The starting design is a 63-residue minibinder whose two helices lie against polyhydroxyalkanoic acid synthase from Burkholderiales, possibly a single domain of that protein.

Target sequence: MPELHIRREHRLGLKAARAAAHRWTQEAEREWGMQCRTEPGSREDQIHFERTGVSGCLTVGGDRFDLQVKLGFMLGPMAGRIEAQIRQSLDDLLGQG

Starting binder: MNKKLKKLDKKEYEEYFLKILFKFIGYLAKLHPKMARKLAKGKSKKEAEEELEEEFKEFLKSA

Helix 1 supplies most of the interface. Its F17, L18, L21, I25 and L28 cover a hydrophobic surface that includes target W24, F65, L67, V69, L71 and L90, and its far end meets target M74 and L75. Helix 2 runs along the target helix bearing M78, R81, I82 and Q85. All structures here, and all gains or losses in binding, are computed rather than measured.

## Round 1: F17Y/I20L/M35F

Binder F17 rests against target R8, F65 and L90, I20 against target L90, and M35 against target M74. In the model, F17Y/I20L/M35F leaves the binder about as sticky as before, so the starting design remains the current lead. Y17 trades target F65 for L94, while L20 adds target L93 and F35 adds target L75. These conservative changes seem only to redistribute contact.

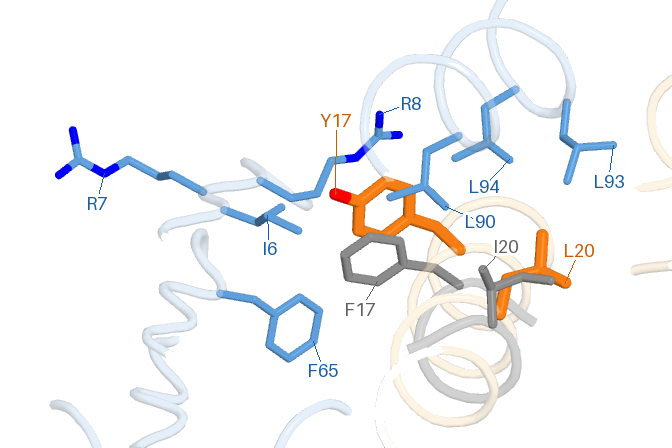
F17Y and I20L, with old side chains in gray and new ones in orange, beside target R8, F65, L90, L93 and L94 in blue. In every panel, a dashed line is a polar contact in that particular model; some don't hold up in repeat predictions, and the text doesn't count them.

## Round 2: F24M/I25M/M35E

Binder F24 touches target I86, I25 sits among target M34, F49, L67 and V69, and M35 meets target M74. F24M/I25M/M35E is predicted to impair binding and is dropped. The variant cannot be placed reliably on the target, so no contacts explain the loss. Disturbing the well-surrounded I25 and putting a charge at position 35 are both plausible costs.

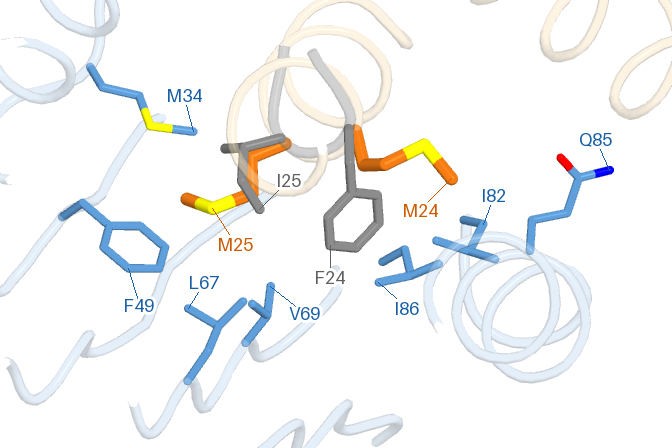
I25M and F24M with target M34, F49, L67, V69 and I86.

## Round 3: L5I/K30Y

L5, in the binder's opening loop, contacts target L93, and K30 on helix 1 lies against target W32. According to the prediction, L5I/K30Y makes the binder no better or worse at holding the target, and the current lead stays. Y30 keeps the tryptophan contact, while I5 has no stable partner, suggesting that the loop contact matters little.

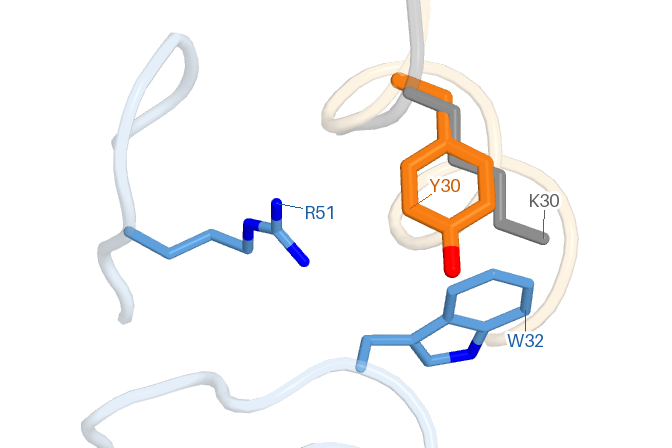
K30Y beside target W32 and R51.

## Round 4: L31K/L60I

L31 on helix 1 touches target L75, and L60 on helix 2 touches target Q85. For the L31K/L60I variant, the computed strength of binding shrinks, and neither change is kept. No dependable bound arrangement emerges. Lysine may suit a leucine neighbor poorly, or the β-branched isoleucine may fit the helix less well.

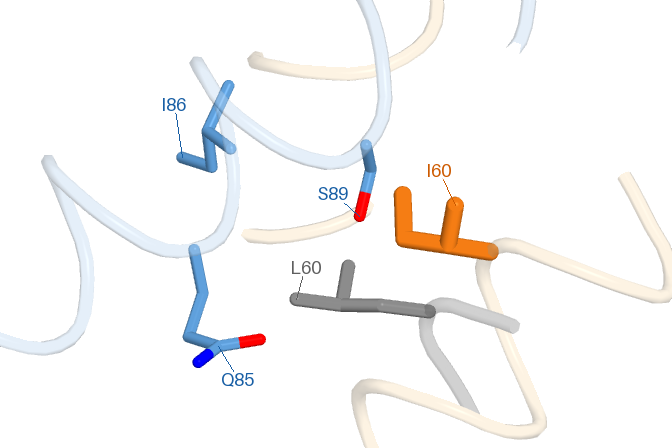
L60I near target Q85, I86 and S89.

## Round 5: H32E

H32, toward the end of binder helix 1, contacts target M74. H32E pushes predicted binding upward and gives a new lead. E32 retains that contact and also reaches the target loop residues G53 and G72. The gain belongs to this one change, and probably reflects a better fit against the loops, where backbone amides can offer partners to a carboxylate.

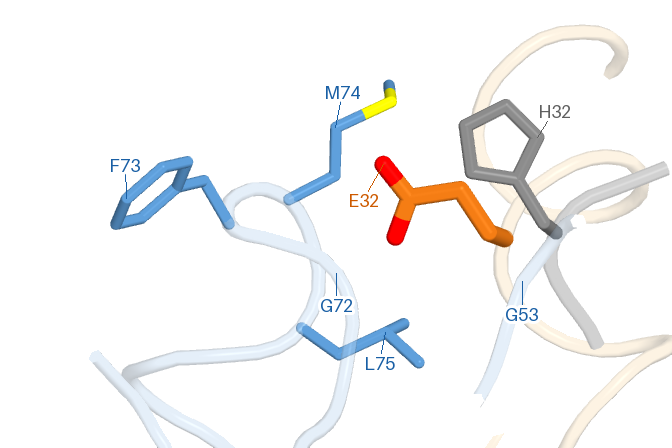
H32E among target G53, G72, F73, M74 and L75.

## Round 6: L52V/K57R

On binder helix 2, L52 leans on target M78 and K57 grazes target Q85. With L52V/K57R, modelled affinity roughly matches that of the current lead, which is retained. Both new residues keep the same partners, as might be expected when hydrophobic character and charge are conserved.

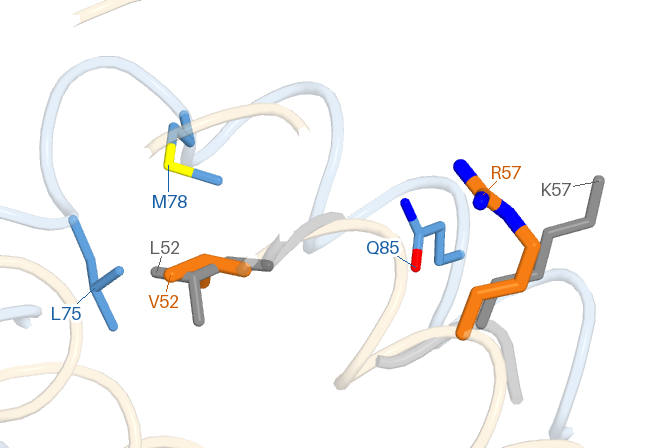
L52V and K57R with target L75, M78 and Q85.

## Round 7: K23M/F24I/E32D

Binder K23 brushes target W32, F24 contacts target I86, S89 and L90, and E32 meets target G53, G72 and M74. In the model, K23M/F24I/E32D renders the binder neither more nor less sticky, and is not adopted. M23 stays peripheral, I24 keeps only target I86, and D32 touches target G72 and L75. A shorter acid at 32 and a smaller hydrophobe at 24 both appear tolerable.

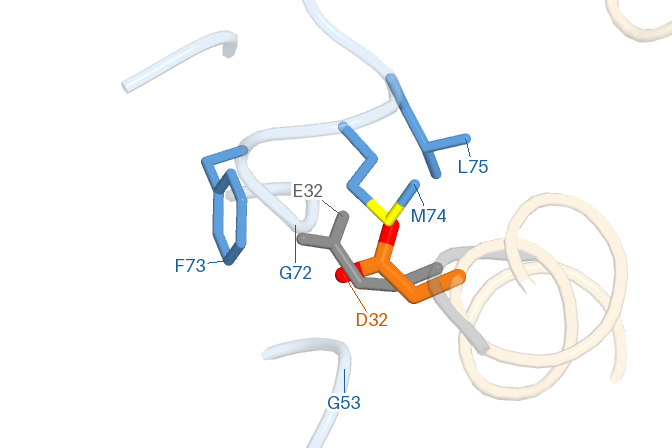
E32D beside target G53, G72, M74 and L75.

## Round 8: F22A/F24I

In the middle of binder helix 1, F22 lies against target W24, A28 and W32, and F24 against target I86, S89 and L90. F22A/F24I is expected to improve binding, and both changes enter the lead.

A22 only skims the two tryptophans and I24 retains target I86, while binder K23 settles against target W32 and I25 regains target M34. Removing a bulky ring may let the helix seat better. F24I brought no gain in round 7, which points toward F22A, although neither change is tested alone.

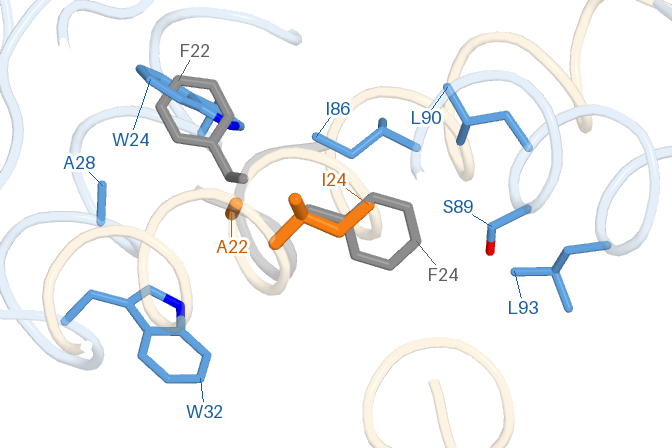
F22A and F24I with target W24, A28, W32, I86 and L90.

## Round 9: M35L

Binder M35, at the far end of helix 1, now touches target M74 and L75. The prediction has M35L making the binder better at holding the target, and it is carried forward. L35 contacts only target M74, so added contact does not explain the gain. Leucine may help by staying hydrophobic with less flexibility to lose on binding.

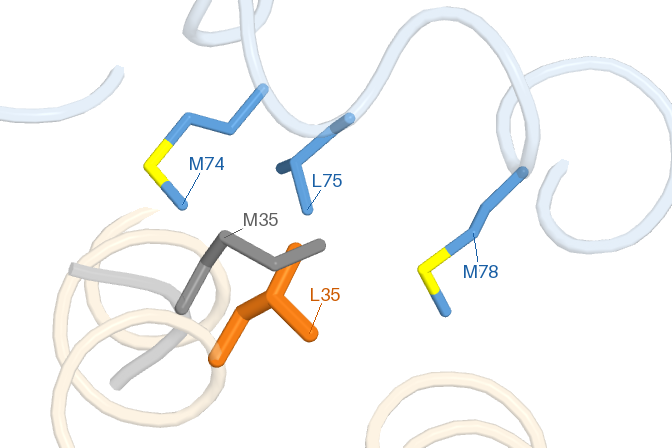
M35L near target M74, L75 and M78.

## Round 10: E14Y/L35D

Binder E14 lies along the target loop H10, R11 and L12, hydrogen-bonding to the R11 backbone, and binder L35 touches target M74. For E14Y/L35D, predicted binding strength falls sharply, and the current lead stands.

Y14 bonds to the backbone of target E9 instead and reaches target F65, while D35 remains against target M74. Pressing a charge onto methionine is likely costly, consistent with the loss when M35E was present in round 2. The bulky tyrosine may also contribute.

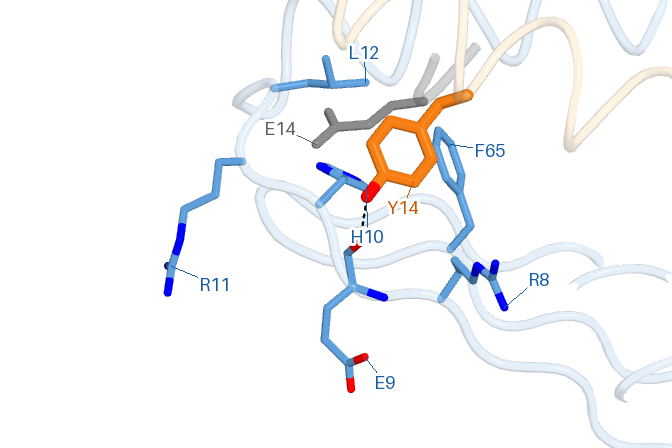
E14Y with target E9, H10, R11, L12 and F65.

## Round 11: G26A/K45R/E53F

G26 on helix 1 makes only glancing contact with target W32 and M34. On helix 2, K45 grazes target P77, while E53 touches target M78 and forms a salt bridge with target R81. G26A/K45R/E53F moves computed binding upward, and all three join the lead.

A26 rests on target W32, R45 hydrogen-bonds to the backbone of target M74, and F53 spreads across target M78, R81 and Q85. Binder E50 takes over the salt bridge. The design thus seems to gain nonpolar contact without giving up the charge pair, though no single change can be credited.

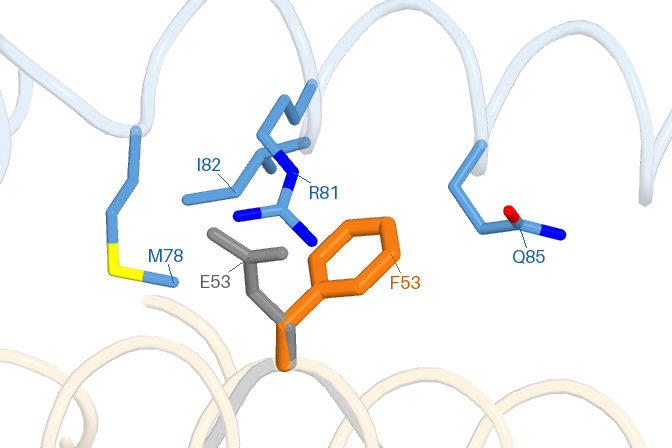
E53F against target M78, R81, I82 and Q85.

## Round 12: E32K/L60E

Binder E32 now contacts target G72, M74 and L75 and hydrogen-bonds to the backbone of target F73 and M74. Binder L60 lies against target Q85 and S89. With E32K/L60E, predicted affinity drops far below that of the current lead, and the pair is discarded.

K32 loses the backbone bonds, and binder L28 loses target L71. Lysine cannot accept hydrogen bonds from amides as an acid can, which is a likely cause. E60 hydrogen-bonds to target Q85 and S89, but that may not repay the cost of partly burying its charge.

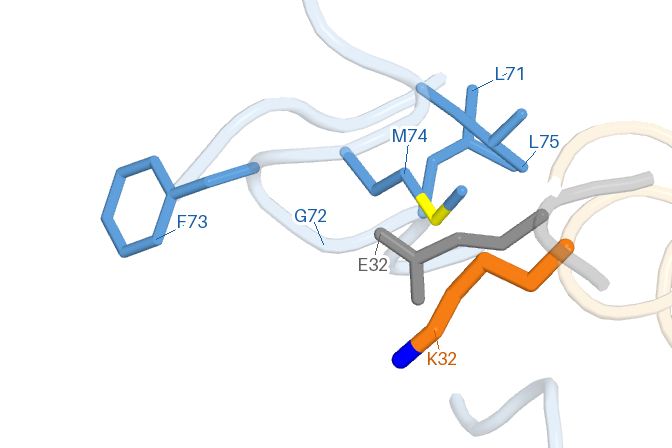
E32K beside target L71, G72, F73, M74 and L75.

## Round 13: E14A/I20L

On binder helix 1, E14 contacts target H10 and L12, and I20 only just reaches target L90 and L93. As modelled, E14A/I20L renders the binder stickier, and the variant becomes the current lead. A14 fits against target L12 and F65, L20 engages target L93, and binder Y13 shifts its hydrogen bond from the target L94 backbone to target R8. Closer nonpolar contact and the greater helix preference of both new residues could each help.

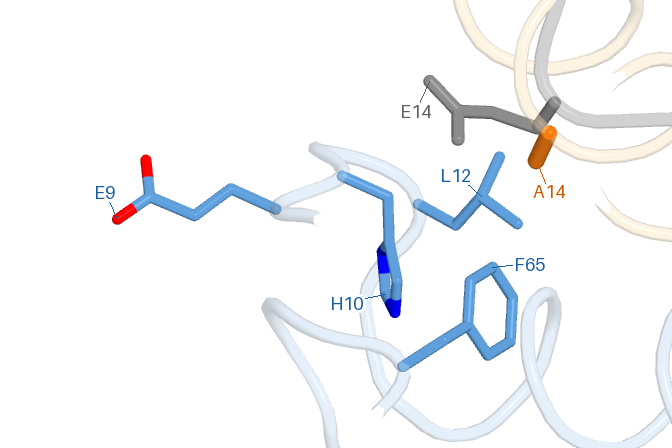
E14A with target E9, H10, L12 and F65.

## Round 14: K6R/F56L

Binder K6, in the opening loop, has no lasting target contact, while F56 on helix 2 covers target I82 and I86. K6R/F56L is predicted to make little difference to binding and is not kept. R6 stays free and L56 touches only target I82. Binder L28 and L60 pick up target I86, perhaps compensating for the smaller side chain.

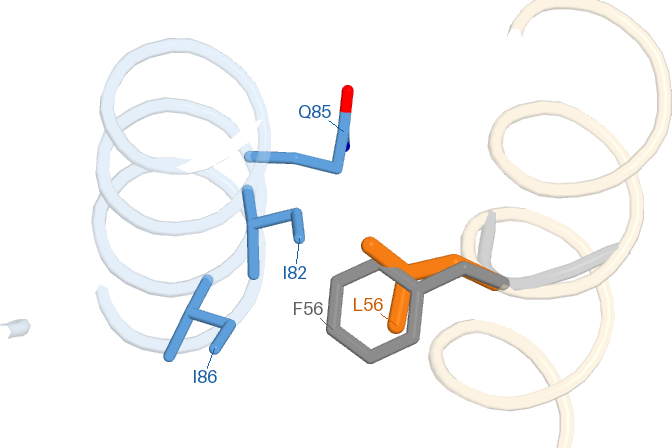
F56L near target I82, Q85 and I86.

## Round 15: R45M/L52I

Binder R45 hydrogen-bonds to the backbone of target M74, and L52 touches target M78. By the prediction, R45M/L52I leaves the binder about equally good at holding the target, so the lead is unchanged. I52 keeps its contact, but M45 finds no steady partner. The arginine's hydrogen bond therefore looks dispensable.

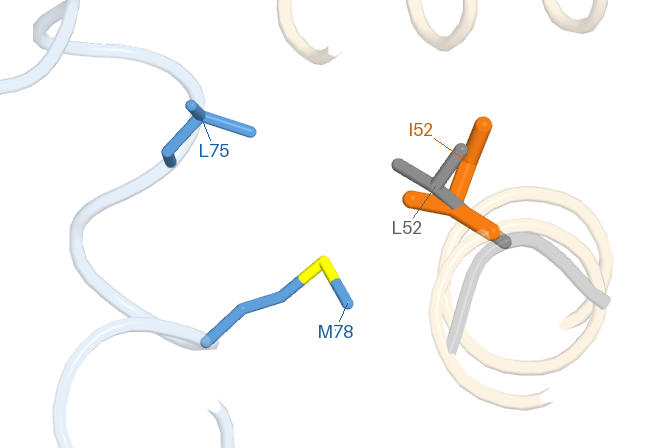
L52I beside target L75 and M78.

## Round 16: Y13K

Y13, early in binder helix 1, hydrogen-bonds to target R8 and rests on target L94. For the Y13K variant, computed binding strength holds about level, and the lead keeps its tyrosine. K13 gives up the bond to target R8, but still touches target L94 and bonds to its backbone. One polar interaction apparently substitutes for another.

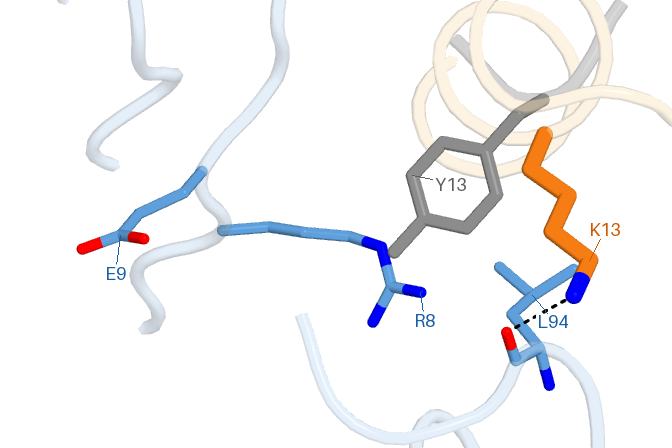
Y13K with target R8, E9 and L94.

## Round 17: A22F/F56S

Binder A22 touches target W24, and F56 covers target I82 and I86. A22F/F56S pushes predicted binding steeply downward and is rejected.

F22 contacts target W24, E27, A28, W32 and M34, yet binder L21 and I25 both lose target L67, as though the ring props the helix away from the strand. S56 hydrogen-bonds to target Q85 but abandons both isoleucines. Either effect could hurt, and the first agrees with round 8.

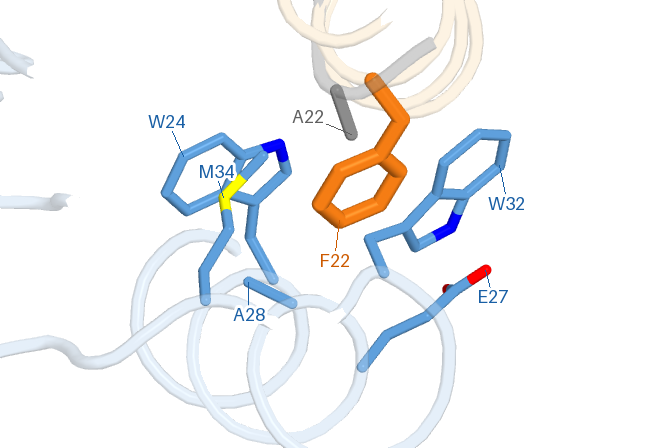
A22F among target W24, E27, A28, W32 and M34.

## Round 18: L5T/A63L

Both positions lie in the binder's terminal loops, where L5 brushes target L93 and A63 has no stable partner. With L5T/A63L, expected affinity rises above that of the current lead, and both changes are kept. T5 makes no steady contact and L63 only skims target L93, so their own contacts do not explain the gain. The effect may be indirect, since binder L20 gains target L94 and binder L28 gains target I86.

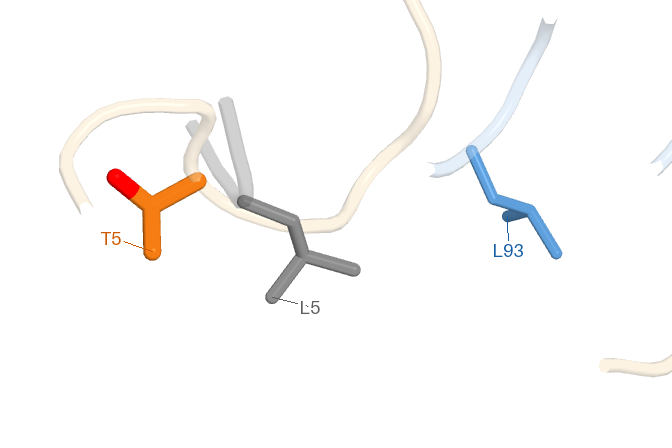
L5T with target L93.

## Round 19: E15D/A22E/F53W

Binder E15 forms a salt bridge with target R23, A22 touches target W24, and F53 spans target M78, R81 and Q85. In the model, E15D/A22E/F53W leaves stickiness about the same, and the current lead stays.

D15 preserves the salt bridge, and W53 adds target I82. E22 hydrogen-bonds to target W32 but sits close to the like charge of target E27. Gains and penalties may cancel.

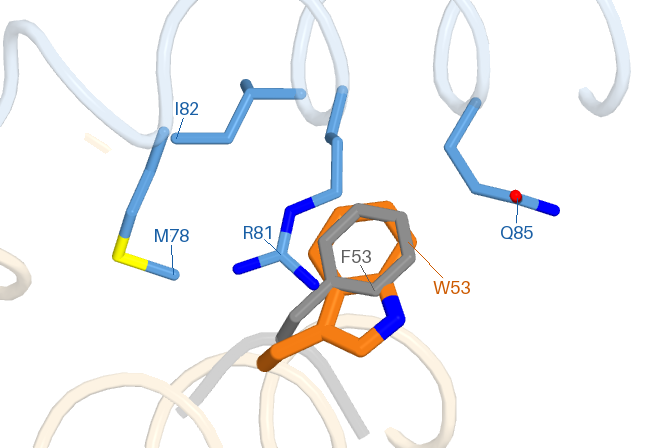
F53W against target M78, R81, I82 and Q85.

## The resulting design and what the target favors

The best design overall is the lead from round 18, which carries L5T/E14A/I20L/F22A/F24I/G26A/H32E/M35L/K45R/E53F/A63L. It is predicted to bind far better than the starting design, and its interface is modelled with confidence.

Final binder: MNKKTKKLDKKEYAEYFLKLLAKIIAYLAKLEPKLARKLAKGKSRKEAEEELFEEFKEFLKSL

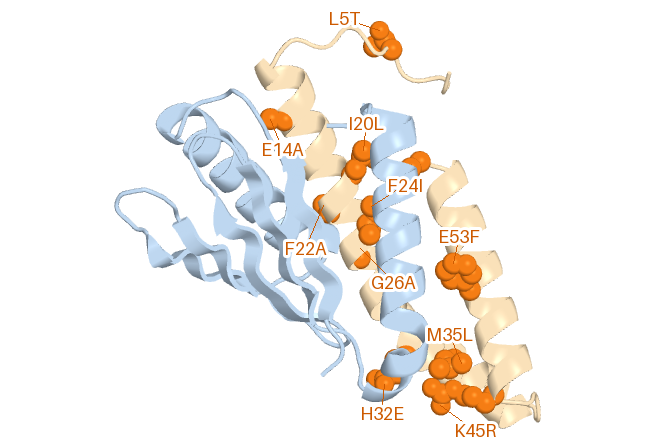
The whole final complex, with the target in pale blue, the binder in pale orange and side chains that differ from the start as orange spheres.

The predictions favor a hydrophobic face on helix 1, with binder F17, L18, L21, I25 and L28 covering the target's strands and neighboring residues. Alanine suits the flanking positions 14, 22 and 26, and aliphatic side chains suit 20 and 24, although each arrived alongside other changes. The clearest evidence comes from single changes near target M74, where glutamate at binder position 32 outperforms histidine and leucine at 35 outperforms methionine. Aspartate also appears acceptable at 32.

On helix 2, the models favor an aromatic residue at 53 over target M78 and R81, and a sizeable hydrophobe at 56 against target I82. Binder acids at 15 and 50 pair with target R23 and R81, while binder positions 13, 30, 45 and 57 tolerate the alternatives tried.

The predictions argue against an acid at binder position 35, lysine at 32, phenylalanine at 22 and serine at 56. They also suggest caution with E14Y, F24M, I25M, L31K and replacing L60. All of these warnings come from combined changes, so the share of each remains uncertain.